Designing a minibinder against the universal stress protein UspA

The target was UspA from Enterobacteriaceae, with this sequence: MNRILVAYDGSDPAKEAMSFASELARHYNSELYVIAVCQLPEFGGEVEMQDFVSRTQSYFNQMMRNLKKQYPELKKETKFHVAMGHPAEQILRYADTHSIDHIVVGHRGKTLFSRWLLGSVARQVVDHALCPVTVVRK

The starting design was a 92-residue minibinder: EPEVVIVTVVEGNIRVIVPVYGPGASPSEAAELDGEAVDSDDPALVRAARRLARLMARVERDALRRLGDDSDEPTEVIVLISRRQLLELAAQ

Backbone model:
């Protein structure tokens, strides 16, 4: 277990997933990767999309800065990334691109969109990941 | 065709699930089962899963302590890992 990816959205389940992933990385002396995904809306024009992306990315970037302050015990080499798109797709794509060999997700991660979104990020990651997945549930 | 095997090992609040195949079950569906499907025909796989479950229990305990969480409410940790991946991990 060399490269661990954890999905983070600031929710309580994601905070527990973060703490678990950090401790797991300490045990295996693994590289830790943290991803936050800005979920795109199902509708909107190109201009509305650009404005949404810009504001949402600022929000997630600030969240990631706050996370670094809250978890000073994270390894210096911990990598932080903000992606745009469907959460599970971006998590899985990032995992493949960076040769992640273990994914950690929280159950019921916070989403920016309404309850009418189908399925959970955890469910989609579990069903499509090519490496082990740990789900931290509360 | 792939063999239908689901191995589930439970250690406290840790559930290690080795989903190989199921009758229409996906890995997420296997994770949502109440852990009744245990295949005991492969003792090496069960031993590897139990070792991983014990390690994950230690990791969870340490992680909760670092959060300052003194709640008695259980946190479940579900590990989904293929047979190949589990045996490779156990060899390390």
């Amino acid at each position: 277990m060399n490269r661990i990816l954890v999905a983070y959205d600031g929710s309580d389940p994601a905070k527990e997933a973060m703490s678990f992933a950090s401790e797991l990385a300490r045990h295996y002396n693994s590289e830790l990767y943290v991803i936050a995904v800005c979920q795109l809306p199902e509708f909107g024009g190109e201009v509305e999309m650009q404005d949404f992306v810009s504001r949402t990315q600022s929000y997630f970037n600030q969240m990631m800065r706050n996370l670094k302050k809250q978890y000073p015990e994270l390894k210096k080499e911990t990598k932080f990334h903000v992606a745009m798109g469907h959460p599970a797709e971006q998590i899985l794509r990032y995992a493949d691109t960076h040769s992640i060999d273990h994914i950690v997700v929280g159950h019921r991660g916070k989403t920016l969109f309404s309850r009418w979104l189908l399925g959970s990020v955890a469910r989609q990651v579990v069903d499509h990941a090519l490496c082990p997945v740990t789900v931290v549930r509360k | 065709e792939p063999e239908v095997v689901i191995v589930t090992v439970v250690e406290g609040n840790i559930r290690v699930i080795v989903p190989v195949y199921g009758p229409g079950a996906s890995p997420s569906e296997a994770a949502e089962l109440d852990g009744e499907a245990v295949d005991s025909d492969d003792p090496a796989l069960v031993r590897a899963a139990r070792r991983l479950a014990r390690l994950m229990a230690r990791v969870e305990r340490d992680a909760l302590r670092r959060l300052g969480d003194d709640s008695d409410e259980p946190t479940e940790v579900i590990v989904l890992i293929s047979r190949r991946q589990l045996l490779e991990l156990a060899a390390q």

In the starting model, the binder's second helix lay along the target helix carrying S19, F20, E23, L24, H27 and Y28. Its third strand paired with the target strand from V133 to R137. Its first helix met the target's R123, V126 and D127, and its third helix reached the target's M1 and P132.

Nothing here was measured: every structure and every effect on binding was predicted. Each mutant was built on, and compared with, the best design so far, which we will call the template. Replacements were always in the binder.

1. We began with E76->M, V77->E and L80->V, in the third strand. E76 and L80 had made backbone hydrogen bonds to the target's R137 and V133, and their side chains had met its R137 and V126. V77 had rested on target F20. The predicted effect was much weaker binding. No reliable pose emerged. A carboxylate against a phenyl ring may have been costly, but the three replacements could not be separated.

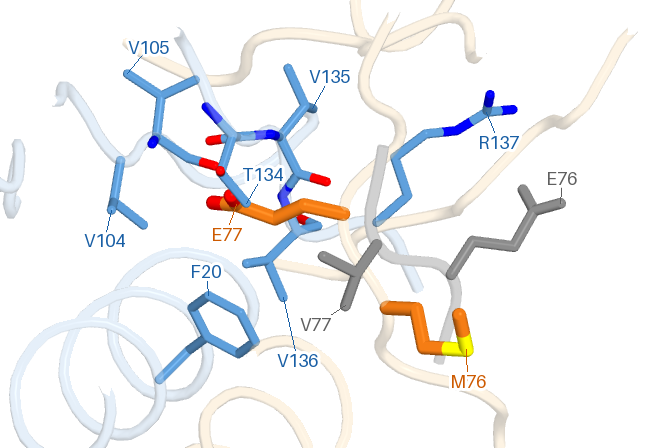
E76->M and V77->E laid onto the template's pose near target F20, V136 and R137, with old side chains gray, new ones orange and target residues blue. These views use one predicted model apiece and draw its polar contacts as dashes; the text counts only contacts that most of the models share.

2. Next came V59->K and I78->K. V59 had sat among the target's F20, E23 and L24, while I78 had paired with its V135 and leaned on R137. In the prediction, the pair seemed to hurt binding. The binder adopted another pose, with K59 forming a salt bridge to target E42 and K78 finding no lasting partner. The original site probably accommodated one or both charges poorly.

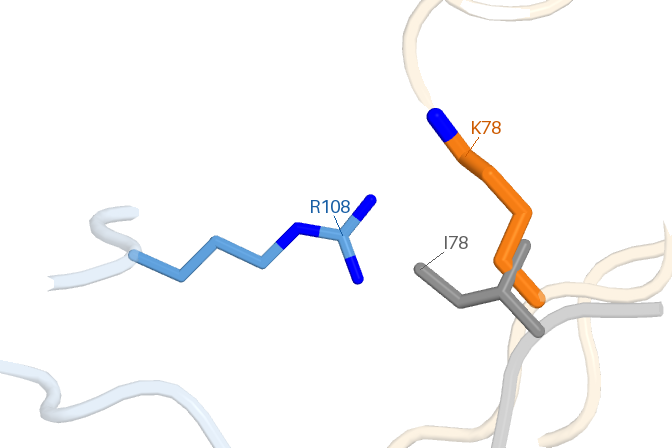
I78->K near target R108, with the old binder laid onto the new pose.

3. The replacement L80->K stood alone. The leucine had touched target V126 and paired with V133. Predicted binding was essentially unaffected, and the template stayed. Lysine kept both contacts and added hydrogen bonds to the target backbone at V126 and A129, though binder E32 lost its salt bridge to R123. Its long hydrocarbon stem could presumably stand in for leucine.

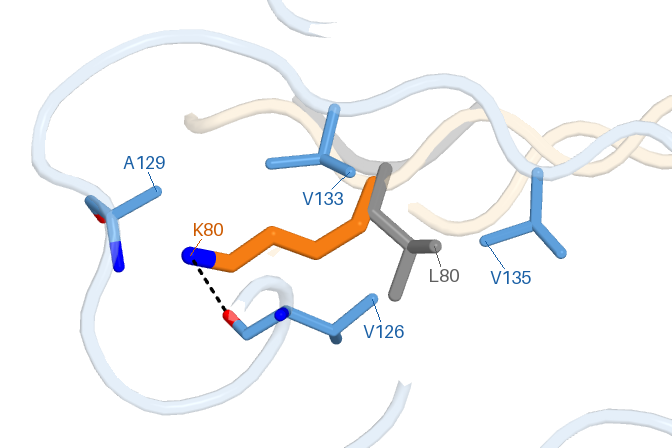
L80->K with target V126, A129, V133 and V135.

4. E29->S changed a first-helix residue that had only grazed target R123. Binding was expected to be neither stronger nor weaker. Serine made no lasting contact, and binder Q92 lost a hydrogen bond to target M1. The glutamate had apparently contributed little.

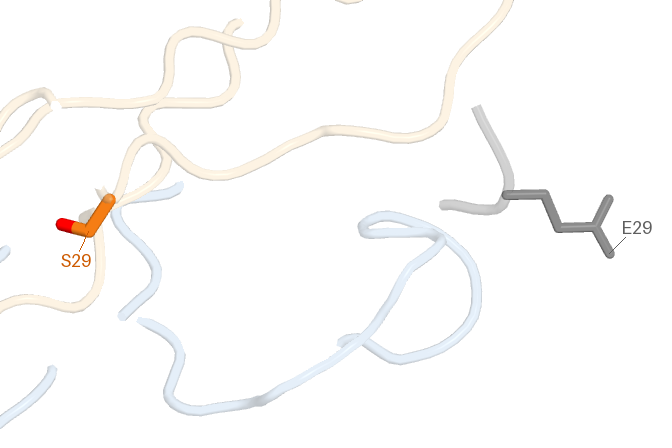
E29->S, with the old binder laid onto the new pose and no target residue near enough to draw.

5. In the third helix, L89->W replaced a leucine that had nestled against the target's M1 and Y28. This seemed to hurt modelled binding. Tryptophan hydrogen-bonded to Y28 but gave up the leucine's packing, and binder Q92 let go of M1. The indole was probably too bulky to sit as leucine had.

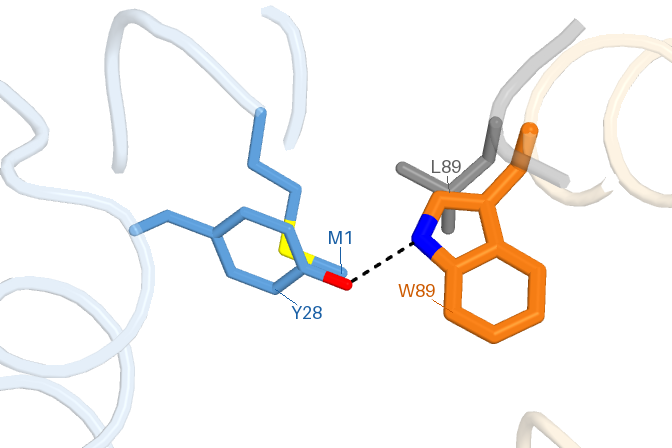
L89->W with target M1 and Y28.

6. A63->Y involved a second-helix alanine lying against the target's S19, F20 and E23, with a backbone hydrogen bond to S19. As for computed binding, it hardly moved. Tyrosine kept the packing and exchanged that bond for one to target E16, while binder E60 and L67 lost their packing on the same target helix. Gains and losses may have cancelled.

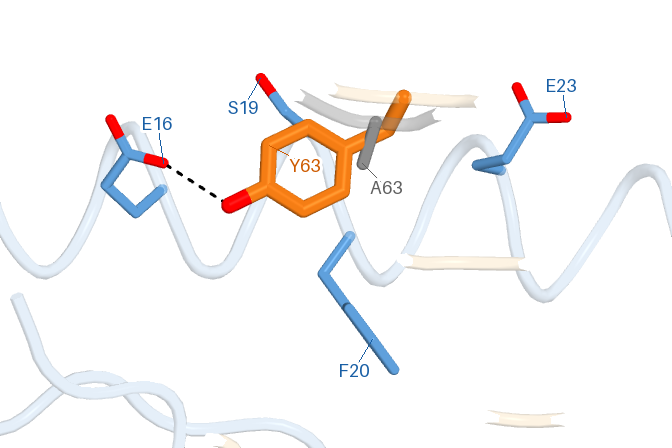
A63->Y with target E16, S19, F20 and E23.

7. This mutant combined I78->P with L89->I. I78 had paired with the backbone of target V135, and L89 had touched the target's M1 and Y28. The expected result was a large loss of binding. The pose changed, leaving P78 without a stable partner and I89 on target F43. Proline lacks the amide hydrogen used in strand pairing, which made it the natural suspect, although it was not tested alone.

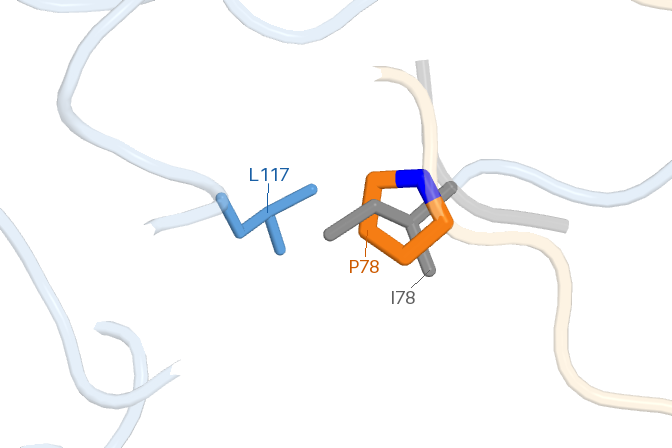
I78->P near target L117, with the old binder laid onto the new pose.

8. We then had L80->M with Q85->Y. L80 had rested on target V126, while Q85 had hydrogen-bonded to the backbone of target L130 and touched C131 and P132. Together they seemed to hurt predicted binding badly. Methionine kept the leucine's contacts and added V135, but tyrosine lost the hydrogen bond, the pose shifted, and binder S28 parted from the target's R123 and D127. Since position 80 had tolerated lysine, the tyrosine was the likelier cause.

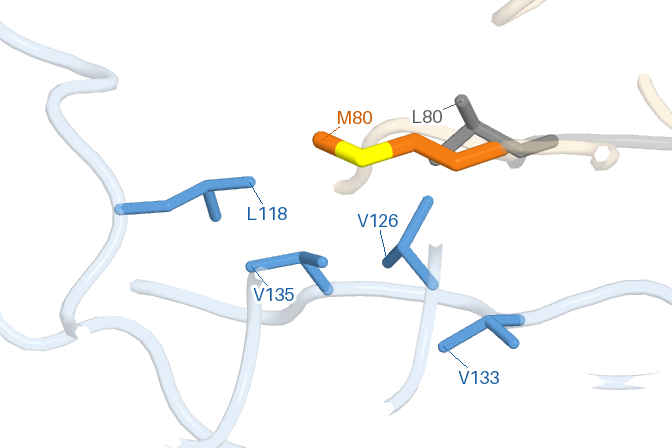
L80->M with target L118, V126, V133 and V135.

9. A31->V came with M56->F. A31 had made no consistent contact, and M56 had lain on the target's F20 and L24. Here modelled binding improved, and the mutant became the template. V31 reached target L118, while F56 kept the methionine's partners and added H102. Both plausibly buried more nonpolar surface, so neither could take sole credit.

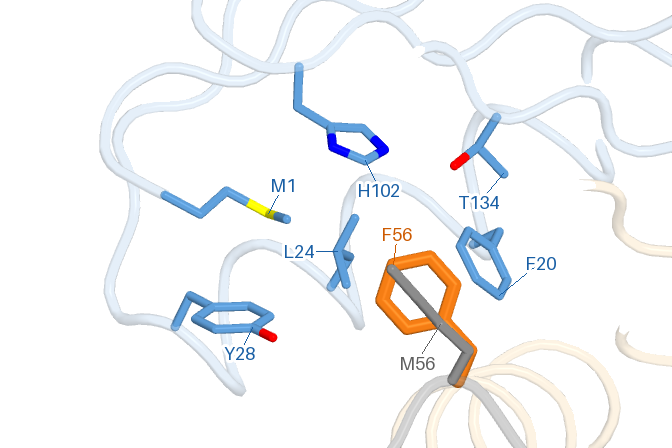
M56->F with target M1, F20, L24, Y28, H102 and T134.

10. D34->V altered a loop residue with no regular partner on the target. The predicted effect was stronger binding, and the replacement was carried forward. Valine had no regular partner in this model either, so the contacts did not explain the gain. Removing a charge or changing the loop's preferred shape might have contributed.

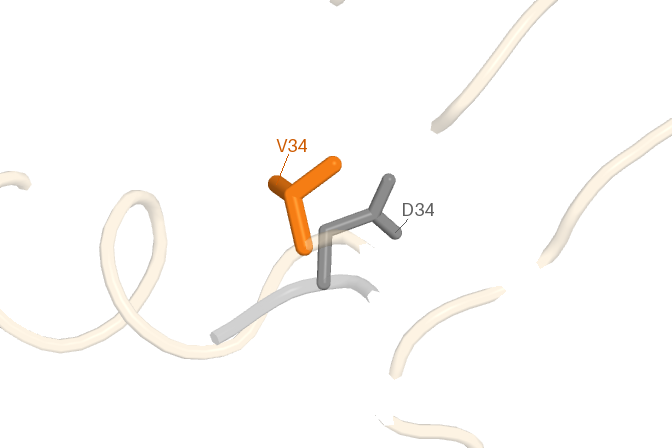
D34->V, with no target residue near enough to draw.

11. In the second helix, L55->V was paired with E60->Q. L55 had touched the target's H27 and Y28, and E60 its F20. This combination appeared to hurt computed binding and was dropped. Both new residues kept the same partners, and a few contacts appeared elsewhere, including binder F56 with target M1. The contacts offered no clear reason for the loss.

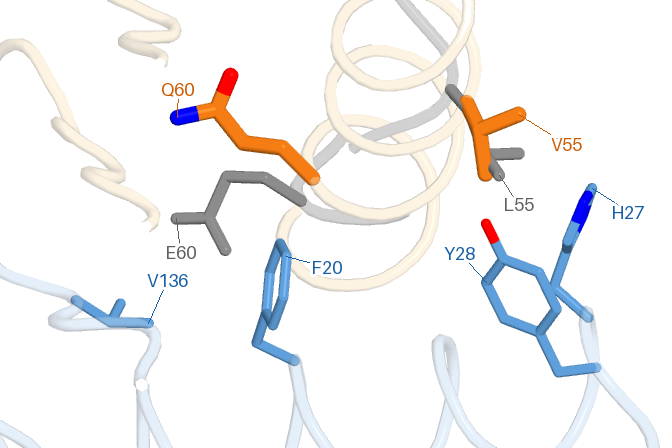
L55->V and E60->Q with target F20, H27, Y28 and V136.

12. L55->F changed that same leucine, beside the target's H27 and Y28, on its own. Predicted binding suffered greatly. Phenylalanine still touched both residues, so no missing partner accounted for the drop. One possibility was that a large, rigid ring fitted poorly against the two target rings.

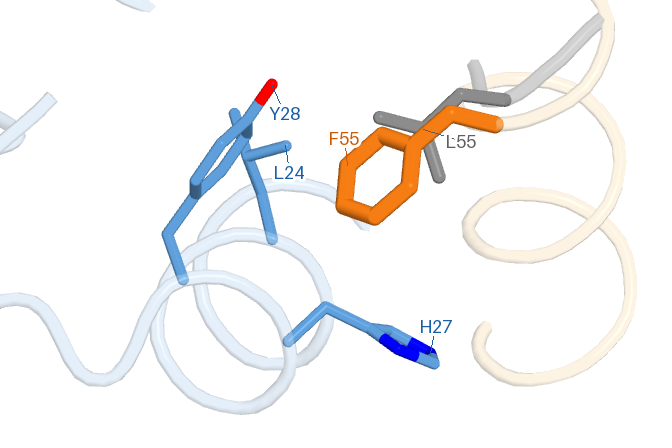
L55->F with target L24, H27 and Y28.

13. This mutant carried P19->A, L55->T and R58->M. Of the old residues, only L55 had held steady contacts, with the target's H27 and Y28. The predicted effect was stronger binding, and all three entered the template. T55 kept both partners, M58 brushed H27, and A19 remained free of the target. Binder F56 gained the target's M1 and Y28, and V59 gained H27, while L89 lost Y28. A smaller residue at 55 may have let the helix settle closer, but valine had brought no gain in mutant 11, so threonine's polarity or the other replacements could have mattered.

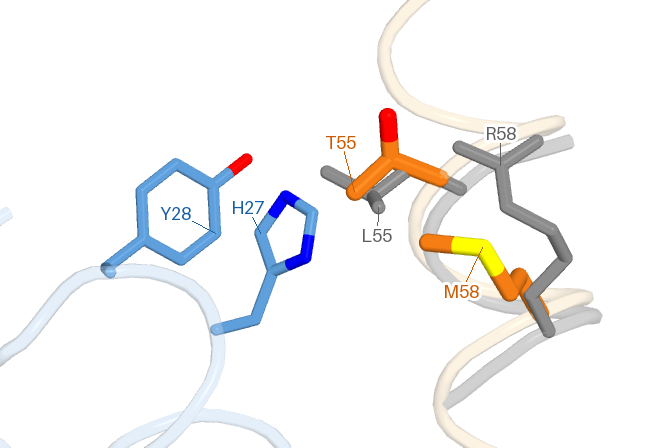
L55->T and R58->M with target H27 and Y28.

14. M58->Y was tried with E76->M. M58 had skimmed target H27, and E76 had both a backbone pairing and a salt bridge with target R137. The pair seemed not to matter for predicted binding, and the template was unchanged. Y58 made no lasting contact, while M76 kept the pairing and touched target W116. The salt bridge thus looked dispensable, which pointed toward V77->E or L80->V as the trouble in mutant 1.

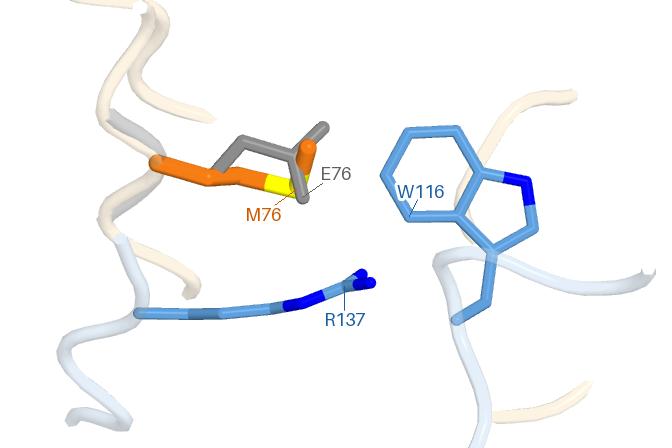
E76->M with target W116 and R137.

15. Three acidic residues changed in E32->D, E60->V and E76->Q. E32 and E76 had formed salt bridges with the target's R123 and R137, and E60 had touched its F20. On balance, modelled binding was unaffected. D32 kept its bridge, V60 stayed on F20, and Q76 held the backbone pairing while hydrogen-bonding to target W116. Again the backbone at 76 appeared to matter more than the charge.

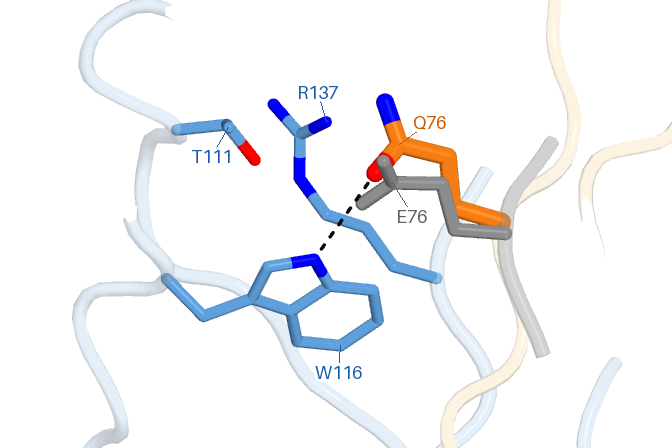
E76->Q with target T111, W116 and R137.

16. E32->D returned, now with E73->L. E32 had bridged to target R123, and the binder's loop residue E73 had lain against target K138. Binding was predicted to be neither stronger nor weaker. D32 switched to target R115, and L73 moved to target S19. With two arginines within reach, the acid at 32 could apparently change partners at little cost.

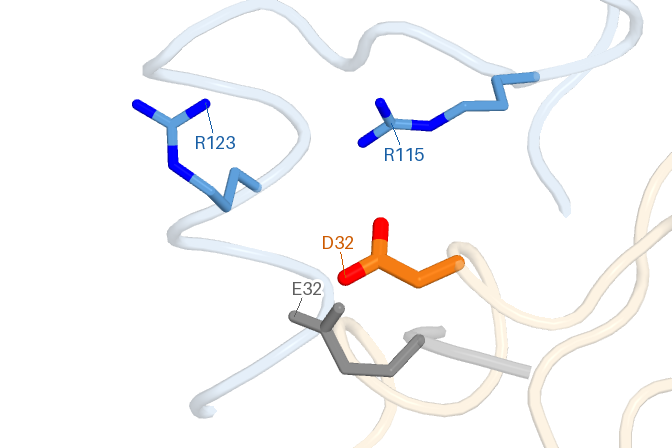
E32->D with target R115 and R123.

17. F56->H, I78->L and Q85->E came together. F56 had been surrounded by the target's M1, F20, L24, Y28, H102 and T134. I78 had paired with target V135 and touched F113, and Q85 had hydrogen-bonded to the backbone of target L130. These seemed to make little difference to computed binding, and none was kept. H56 retained only its packing on F20 but hydrogen-bonded to T134, perhaps in compensation. L78 preserved the strand pairing, and E85 lost the hydrogen bond while touching the target's C131 and P132.

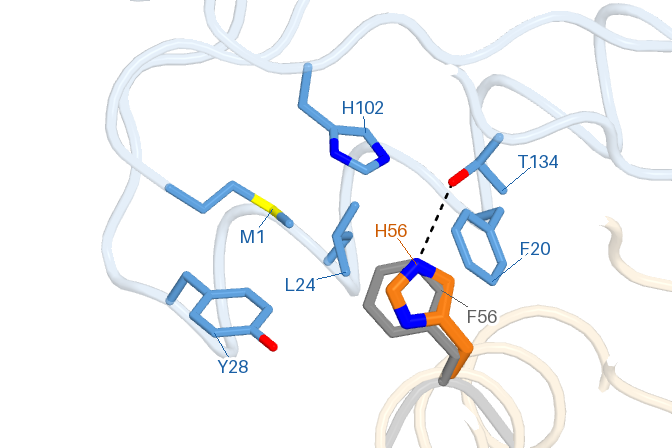
F56->H with target M1, F20, L24, Y28, H102 and T134.

18. V59->A, E60->K and L64->M all fell in the second helix. V59 had touched the target's F20, E23, L24 and H27, E60 had rested on F20, and L64 had just reached K138. Predicted binding was about the same, so the template stood. A59 lost only H27, K60 stayed on F20, and M64 had no stable contact. Position 60 probably met the ring through its hydrocarbon portion, making its charge unimportant.

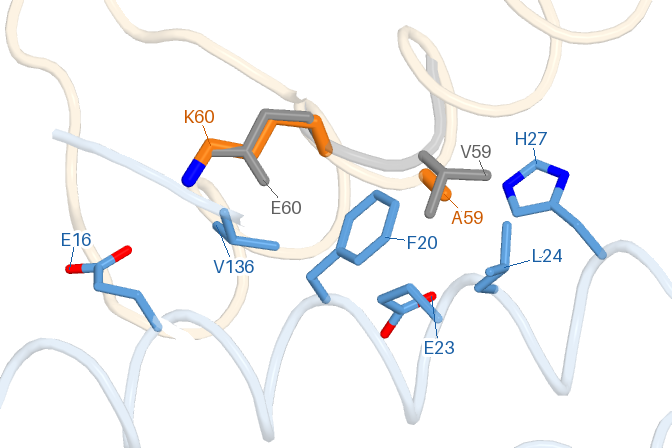
V59->A and E60->K with target E16, F20, E23, L24, H27 and V136.

The best design overall was mutant 13, carrying P19->A, A31->V, D34->V, L55->T, M56->F and R58->M. It was predicted to bind far better than the starting design, with a confidently modelled interface in which binder V31 and V34 both rested on target F113.

Its sequence was: EPEVVIVTVVEGNIRVIVAVYGPGASPSEAVELVGEAVDSDDPALVRAARRLARTFAMVERDALRRLGDDSDEPTEVIVLISRRQLLELAAQ

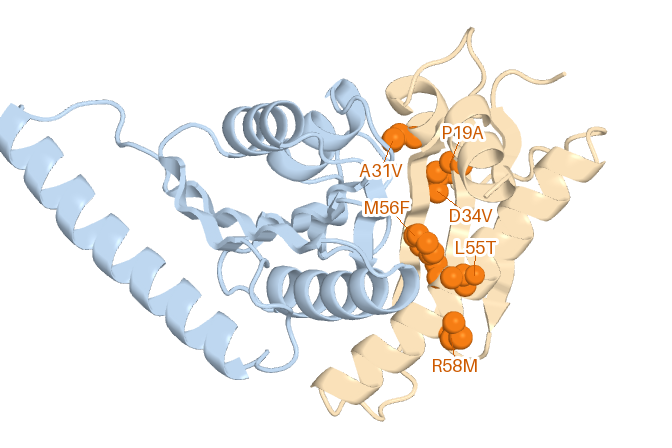
The final complex, with the target pale blue, the binder pale orange and the side chains that differ from the start as orange spheres.

What did this target want? The predictions favored a binder strand paired, through positions 76, 78 and 80, with the target's R137, V135 and V133. The side chains at 76 and 80 could vary, while designs that held the pose had valine at 77 and isoleucine or leucine at 78. Mutants containing glutamate at 77, or lysine or proline at 78, lost that pose, though each carried other replacements.

Over the target's F20 and L24, the predictions favored a ring at binder position 56, phenylalanine or possibly histidine, and a small nonpolar residue at 59. Position 55, beside the target's H27 and Y28, did best with threonine in a combined mutant and poorly with phenylalanine. Leucine was preferred to tryptophan at 89, and tyrosine at 85 was suspect.

Finally, the models favored valine at binder position 34 and, together with F56, at 31. Reworking the charges at 29, 60, 73 and 76 brought no predicted gain. Overall, the predictions favored intact strand pairing and close nonpolar packing, without added bulk at 55 or 89.